The target was a bacterial SAM-dependent methyltransferase.

Target sequence: MKTAKHLFLAATLVLAFSACKENNEKNGKHDASHETKEASEQHGGHHGKHHKSDTTKTANDYMNQSNTEDLIKRFESPERDAYQKPEKVLKYLGDLKGKKIMDIGAGSGYFSMKLAEKGAQVIAADVSDEFQAVLKKRIEDNNLENIELRKIPYDSPNLADNEVDMVLIVNTYHHIENRADYFSRVKKGIKPEGELVVIDYFKKDIPVGPPAHHKIDLETVKSELKKAGYTELDVNVDLLQYQFIVRAK

Starting minibinder: MTEIERKMLDVVEHFNKHVGKIYNKAKKEGRELTEKEILMINRIRDVFYSEQFQLAHKYKRKLEEQ

Folding the sequences together gives this model.
């Protein structure tokens, strides 16, 4: 009985995560066929036209909205505030009023909304159309004028040279591939006196975040940022229980 | 089934639902997952793994109390 319960729960956990893990490692499979299909995923120029002609929700629209709401609820659970300590992070970052800040992996706006409340001019950057739509509605519902949405590709921050005072990336650094190259492009988008702020999970067994093998240890993060051209790294390992903070210039 | 066990199954069910939606869209379109879709799956995995880990830890403590 006890052994069967452990095997059932362990097998369930492993199978679910194993299915998701195999998609992290598909570098060789998506070469030619992936490129021929990327064109169908461009949506920027057609947004307004579809919005105008399709104002009535269908049953499928209601079901998709419900699924998105469940996902958002889990991303923004009250349990996240307990370890993420967003107000403590914002105080640590200092005076944000008037700063232009890109939030990479903004999601539904967990940090973007809080940065805006502190008077920053926020670029909420994400790859996900679904998260961008959720945040768009939140911006409209709250009459926020200091957050702009920016759809970004998976491999670039889509920043102009010297565009922002700060880039914030929270719990997303470990998802970026070719990180030295990616964050060298980020550096070009940051003004000379600006900084990159990375917040991500310590690489150990902790009760939050991904499995340990998906985490990037702090020394690797420091090495990759130096390769990307950041010469001044200020590391904080004490502010947050489960996460490090790197401020890089 | 205990409340913790029910929550653990609920986490797996909803995880598979969200990831399955992405896989099924690509399958219906006769294509591989895009890099954006893979990135999104990985982000979903982080959230659900974190919840699953916390529930599994609570479950282990309850078994040790019995």
């Amino acid at each position: 009985m006890k052994t069967a319960k452990h095997l059932f729960l362990a097998a369930t956990l492993v199978l679910a995560f194993s299915a998701c893990k195999e998609n992290n490692e598909k570098n060789g499979k998506h070469d030619a066929s992936h490129e021929t299909k990327e064109a169908s995923e461009q949506h920027g120029g057609h947004h307004g036209k579809h919005h105008k002609s399709d104002t009535t929700k269908t049953a499928n629209d209601y079901m998709n909205q419900s699924n998105t709401e469940d996902l958002i609820k889990r991303f923004e659970s009250p349990e996240r505030d307990a370890y993420q300590k967003p107000e403590k992070v914002l105080k640590y970052l200092g005076d944000l009023k008037g700063k232009k800040i890109m939030d990479i992996g903004a999601g539904s706006g967990y940090f973007s909304m809080k940065l805006a409340e502190k008077g920053a001019q926020v670029i909420a950057a994400d790859v996900s159309d679904e998260f961008q739509a959720v945040l768009k509605k939140r911006i409209e519902d709250n009459n926020l004028e200091n957050i702009e949405l920016r759809k970004i590709p998976y491999d670039s921050p889509n920043l102009a040279d010297n565009e922002v005072d700060m880039v914030l990336i929270v719990n997303t650094y470990h998802h970026i591939e070719n990180r030295a190259d990616y964050f060298s492009r980020v550096k070009k988008g940051i003004k000379p006196e600006g900084e990159l702020v990375v917040i991500d999970y310590f690489k150990k067994d902790i009760p939050v975040g991904p499995p340990a093998h998906h985490k990037i240890d702090l020394e690797t993060v420091k090495s990759e940022l130096k390769k990307a051209g950041y010469t001044e790294l200020d590391v904080n390992v004490d502010l947050l229980q489960y996460q490090f903070i790197v401020r890089a210039k | 089934m205990t409340e913790i066990e029910r929550k653990m199954l609920d986490v797996v069910e909803h995880f598979n639902k969200h990831v399955g939606k992405i896989y099924n869209k690509a399958k219906k379109e006769g294509r591989e997952l895009t890099e954006k879709e893979i990135l999104m799956i990985n982000r979903i995995r982080d959230v659900f793994y974190s919840e699953q880990f916390q529930l599994a830890h609570k479950y282990k403590r309850k078994l040790e109390e019995q």

None of these binders was made or assayed, and all structures and binding effects are predictions.

The first candidate carried L39S, and predicted binding went down. Binder L39, on helix 2, had rested against target V127 and H175. The variant could not be placed reliably, but a small polar serine probably covered this patch poorly. The starting design remained the template, the best design so far and the basis for the next candidate.

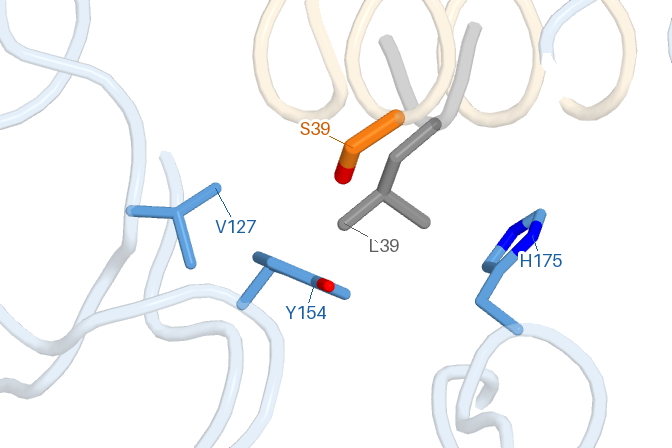
L39S beside target V127, Y154 and H175, with the old side chain gray, the new one orange and target residues blue. Each close-up shows one of several predicted models, with close polar atoms joined by dashes; the description keeps to bonds found in a majority of the models.

R31Q, when placed in the template, shifted predicted binding very unfavorably and left no dependable pose. Binder R31 sat in a loop without any lasting target contact, so the contacts did not explain the loss.

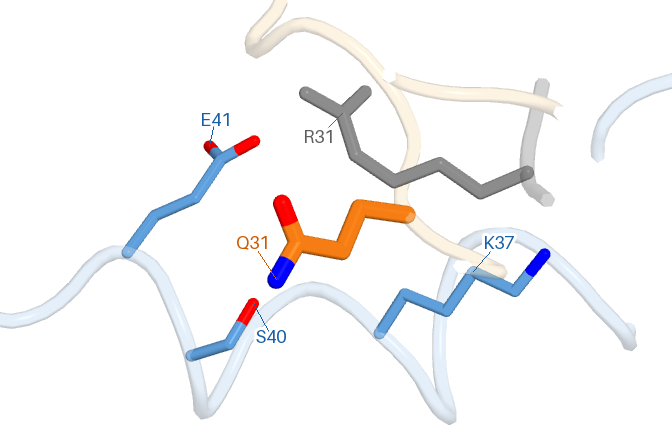
R31Q laid onto the template's pose, with target K37, S40 and E41.

E35F was worth a look, because it improved modelled binding. On binder helix 2, the glutamate had touched target Y154 while lying close to the negative charge of target E177. Phenylalanine kept the Y154 contact and presumably relieved the repulsion. The pose also shifted, bringing binder E5, M8 and Y59 against target F8. This candidate became the template.

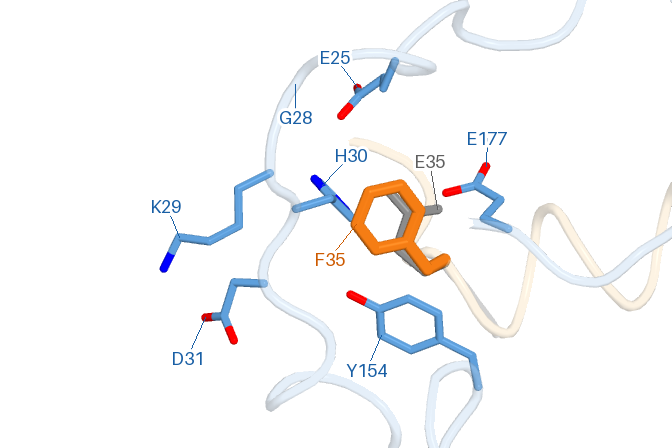
E35F with target Y154, E177 and nearby residues including H30.

Under K17Q+H18Y, predicted binding was worse. On binder helix 1, Q17 lost the lysine's glancing contact with target N67. Y18, like the histidine, lay against target N67, D70 and L71 and hydrogen-bonded to D70. Such similar contacts offered little explanation, and neither replacement could be blamed alone.

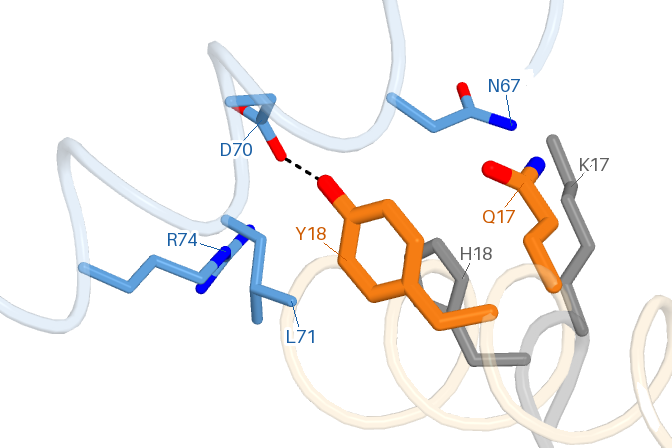
K17Q+H18Y with target N67, D70, L71 and R74.

For the binder carrying M8A, computed association was disfavored relative to the template. The methionine on helix 1 had packed against target F8 and L9, which alanine was apparently too short to reach. The pose moved, and binder E5 also lost touch with target F8.

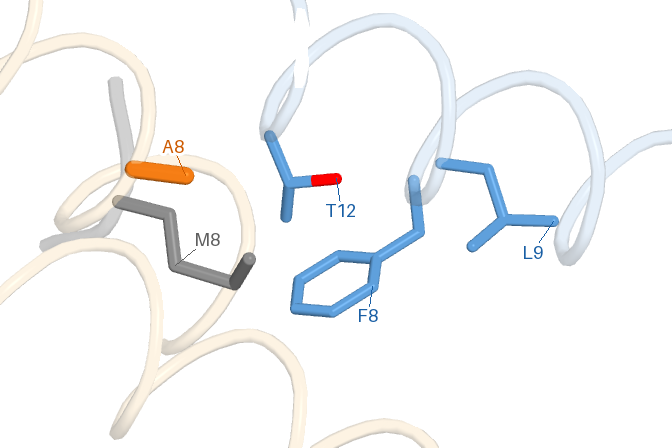
M8A with target F8, L9 and T12.

With F15V+I38S, predicted binding fell sharply, and no reliable pose emerged. Neither binder residue had steadily touched the target in this template. Shrinking two hydrophobic side chains, one on each helix, may have loosened the binder's own fold, though their effects were not separated.

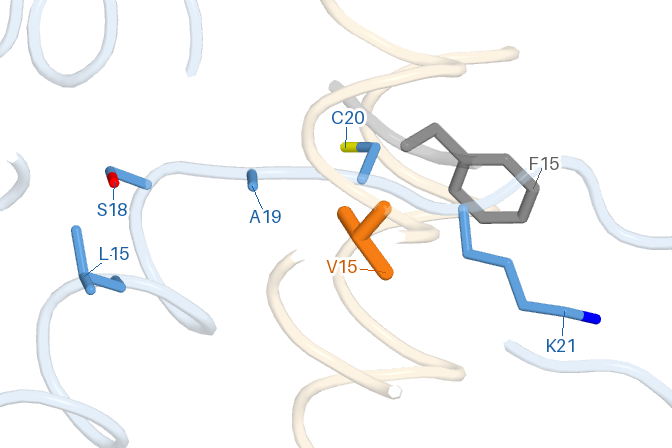
F15V with target L15, S18, A19, C20 and K21.

Placing H18N in the template shifted modelled binding unfavorably. Asparagine kept only target L71, giving up the histidine's packing against N67 and D70 and its hydrogen bond to D70. Nearby, binder D10 lost its salt bridge to target R74, and binder H14 stopped packing against that arginine. The histidine thus seemed to help seat this stretch of helix 1.

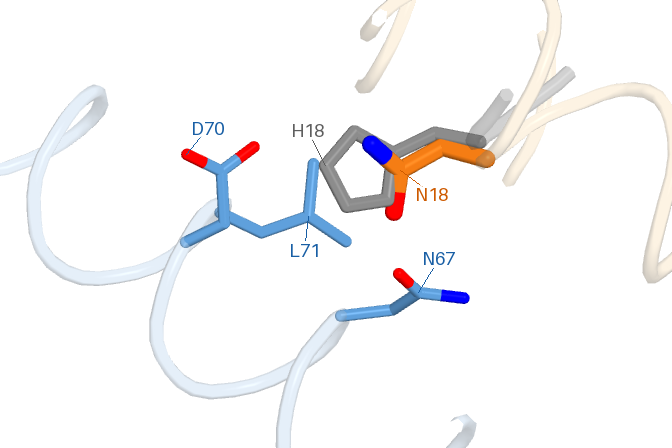
H18N with target N67, D70 and L71.

M8A+K36E merited a look, as it improved predicted binding. Binder K36, on helix 2, had touched target E35 and V127 but lay near the positive charge of target K151. Glutamate removed that pairing of like charges, packed against target V127, P153 and Y154, and hydrogen-bonded to the Y154 backbone. In the shifted pose, binder A8 met target T12 instead of F8 and L9. Since M8A alone had hurt the same template, the gain most likely came from K36E. Both replacements were carried forward.

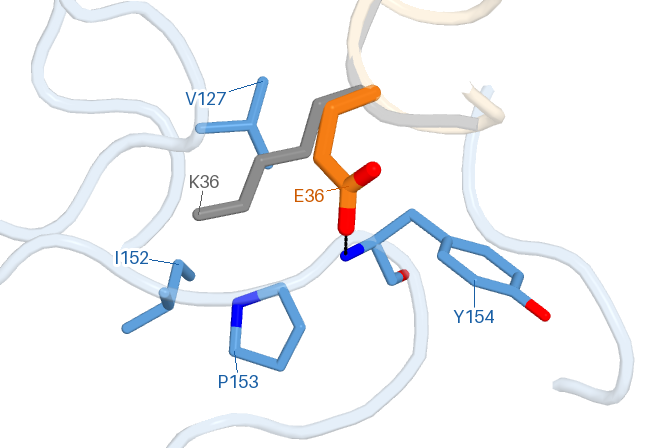
K36E with target V127, I152, P153 and Y154, the old binder laid onto the new pose.

Under D46S, computed binding was about the same. Binder D46, on helix 2, had hydrogen-bonded to target H174 and H175 and touched P210. The variant adopted a different pose, where serine only grazed target S77, R80 and Y83, so the tie said little about the value of the original bonds. The template kept D46.

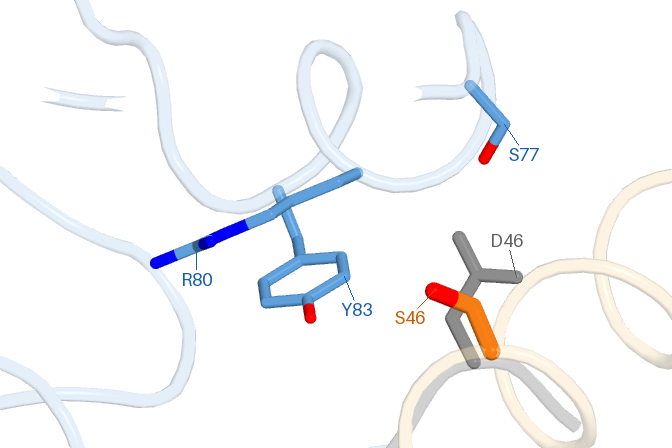
D46S with target S77, R80 and Y83, the old binder laid onto the new pose.

For the binder carrying F35K, predicted association was favored over the template. Lysine still lay against target Y154 and added a salt bridge to target E177. The order at this position, lysine above phenylalanine above glutamate, suggested that charge mattered more than an aromatic ring. As the pose shifted, binder R45 reached target F17 and binder H57 reached target P207, while a few other contacts lapsed. This candidate became the template.

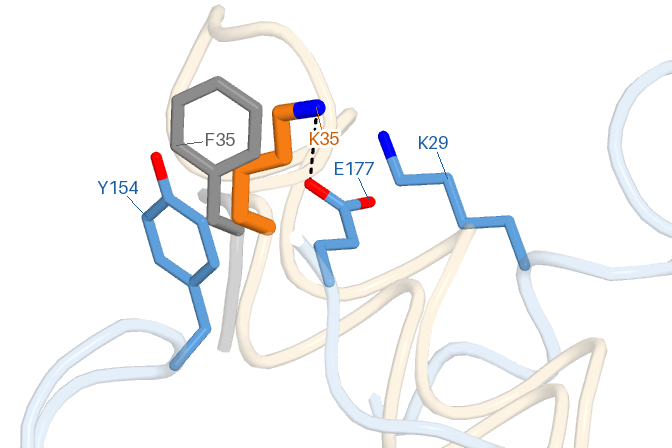
F35K with target K29, Y154 and E177.

With D10I+E51Q, expected binding went down. The binder's two acids, one on each helix, had both formed salt bridges with target R74. I10 hardly reached it, while Q51 still packed against it and hydrogen-bonded to its side chain and backbone. Neutral contacts apparently could not replace the charge pairs, though each replacement's share was unknown.

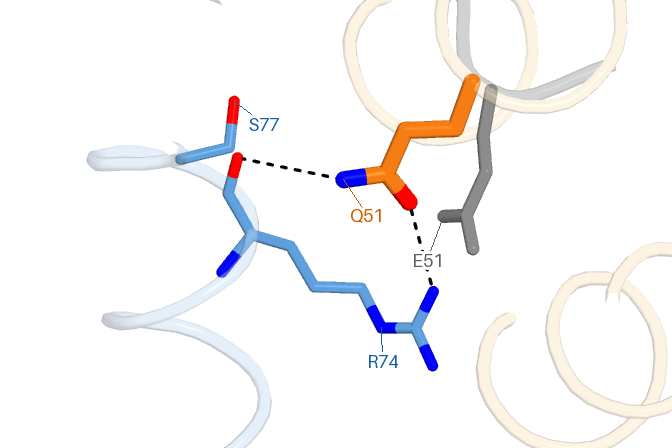
E51Q with target R74 and S77.

E36K, put into the template, moved predicted binding unfavorably. The restored lysine touched target V127 and P153, but lost the packing and backbone hydrogen bond with target Y154 and again sat near target K151. This reversal supported crediting the earlier gain to the glutamate.

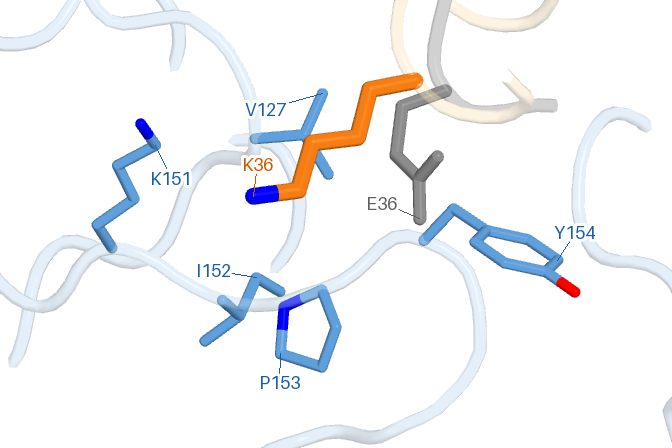
E36K with target V127, K151, I152, P153 and Y154.

D46S was worth another look, because in the template containing K35 it impaired modelled binding. Serine stayed against target P210 but lost the aspartate's hydrogen bonds to target H174 and H175. Those bonds probably mattered in this binding mode, and the different pose in the earlier tie may have masked their loss.

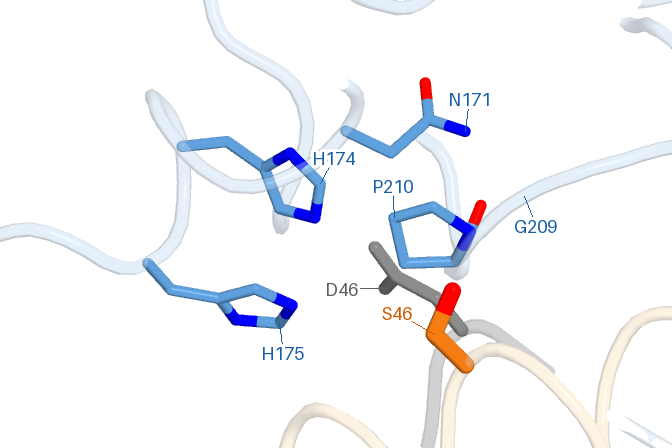
D46S with target N171, H174, H175, G209 and P210.

Under A56F, predicted binding was essentially unaffected. The alanine, late in binder helix 2, had only brushed target L9, and phenylalanine only brushed target H6, so the added bulk seemed to find no pocket. Binder R45 lost its contact with target F17, and the template stayed as it was.

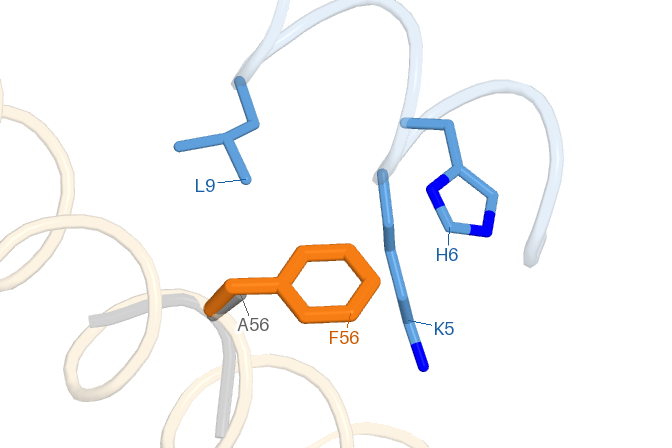
A56F with target K5, H6 and L9.

For the binder carrying R43Y+F48E, computed association was strongly disfavored relative to the template. On helix 2, binder R43 had formed a salt bridge with target D126 and touched target H175, while binder F48 had leaned on target R74. Losing the charge pair, the aromatic packing or both could have been responsible, but the variant gave no trustworthy pose to inspect.

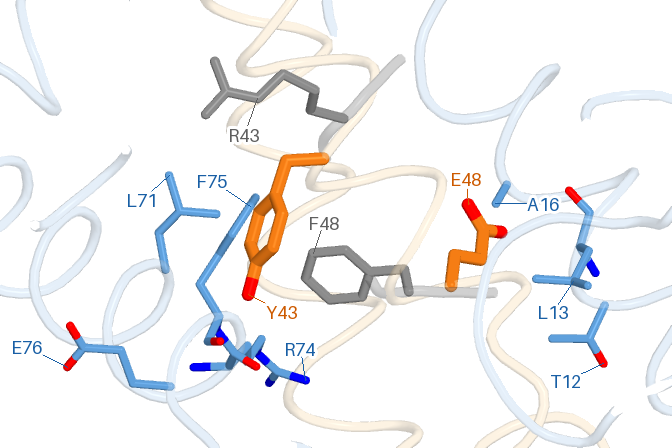
R43Y+F48E laid onto the template's pose, with target residues including L13, L71, R74 and F75.

With E51K, predicted binding dropped. The binder's glutamate had packed against target R74 and paired with its charge, whereas lysine paired with target E79. The pose shifted, and binder H14, Y23 and H57 lost contacts with target D70, N24 and P207, respectively. The new salt bridge appeared to be a poor trade for the old one.

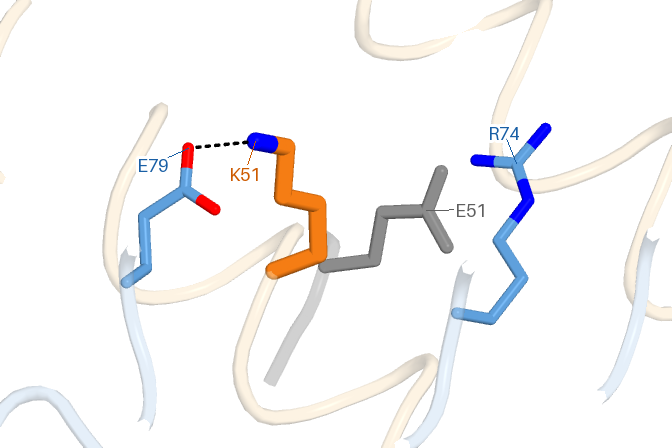
E51K with target R74 and E79.

F15R+L39Y, when placed in the template, shifted modelled binding unfavorably. Binder position 15 moved from target A16 to C20, while binder V19 and Y23 lost their own contacts with C20. Binder Y39 kept the leucine's contacts with target V127 and Y154 and added H175. The arginine may have displaced its neighbors, or the tyrosine may have nudged the pose, but neither replacement was tried alone.

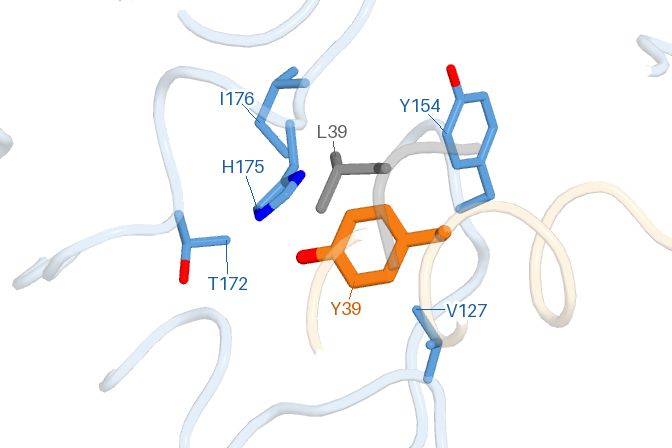
L39Y with target V127, Y154, T172, H175 and I176.

The best design carried M8A+E35K+K36E relative to the start. It was predicted to bind far better than the starting design, with a confidently modelled interface.

Final sequence: MTEIERKALDVVEHFNKHVGKIYNKAKKEGRELTKEEILMINRIRDVFYSEQFQLAHKYKRKLEEQ

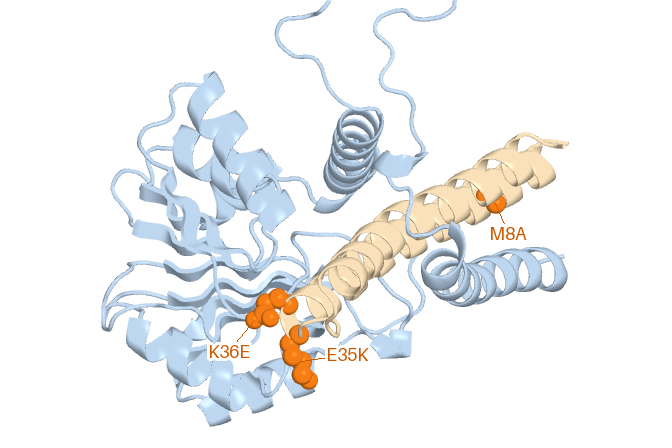
The whole final complex, with the target pale blue, the binder pale orange and the side chains of M8A+E35K+K36E as orange spheres.

Overall, the predictions favored matching the target's local charges early in binder helix 2. Position 35 did best as a lysine beside target Y154 and E177, and position 36 as a glutamate bonded to the target Y154 backbone. The predictions also favored keeping binder H18 against target N67, D70 and L71, a hydrophobic leucine at 39 against target V127, and an acid at 51 facing target R74. In the final pose, they preferred an aspartate at 46 for target H174 and H175. Binder D10 and F48 at target R74, and binder R43 at target D126, looked worth keeping too, though only on the evidence of paired replacements.

The predictions disfavored like charges near target E177, K151 or R74, as well as shrinking binder F15 and I38 together and changing binder R31 to glutamine. The alanine at binder position 8 had travelled with K36E and was unfavorable alone, so its presence in the best design was no reason to copy it.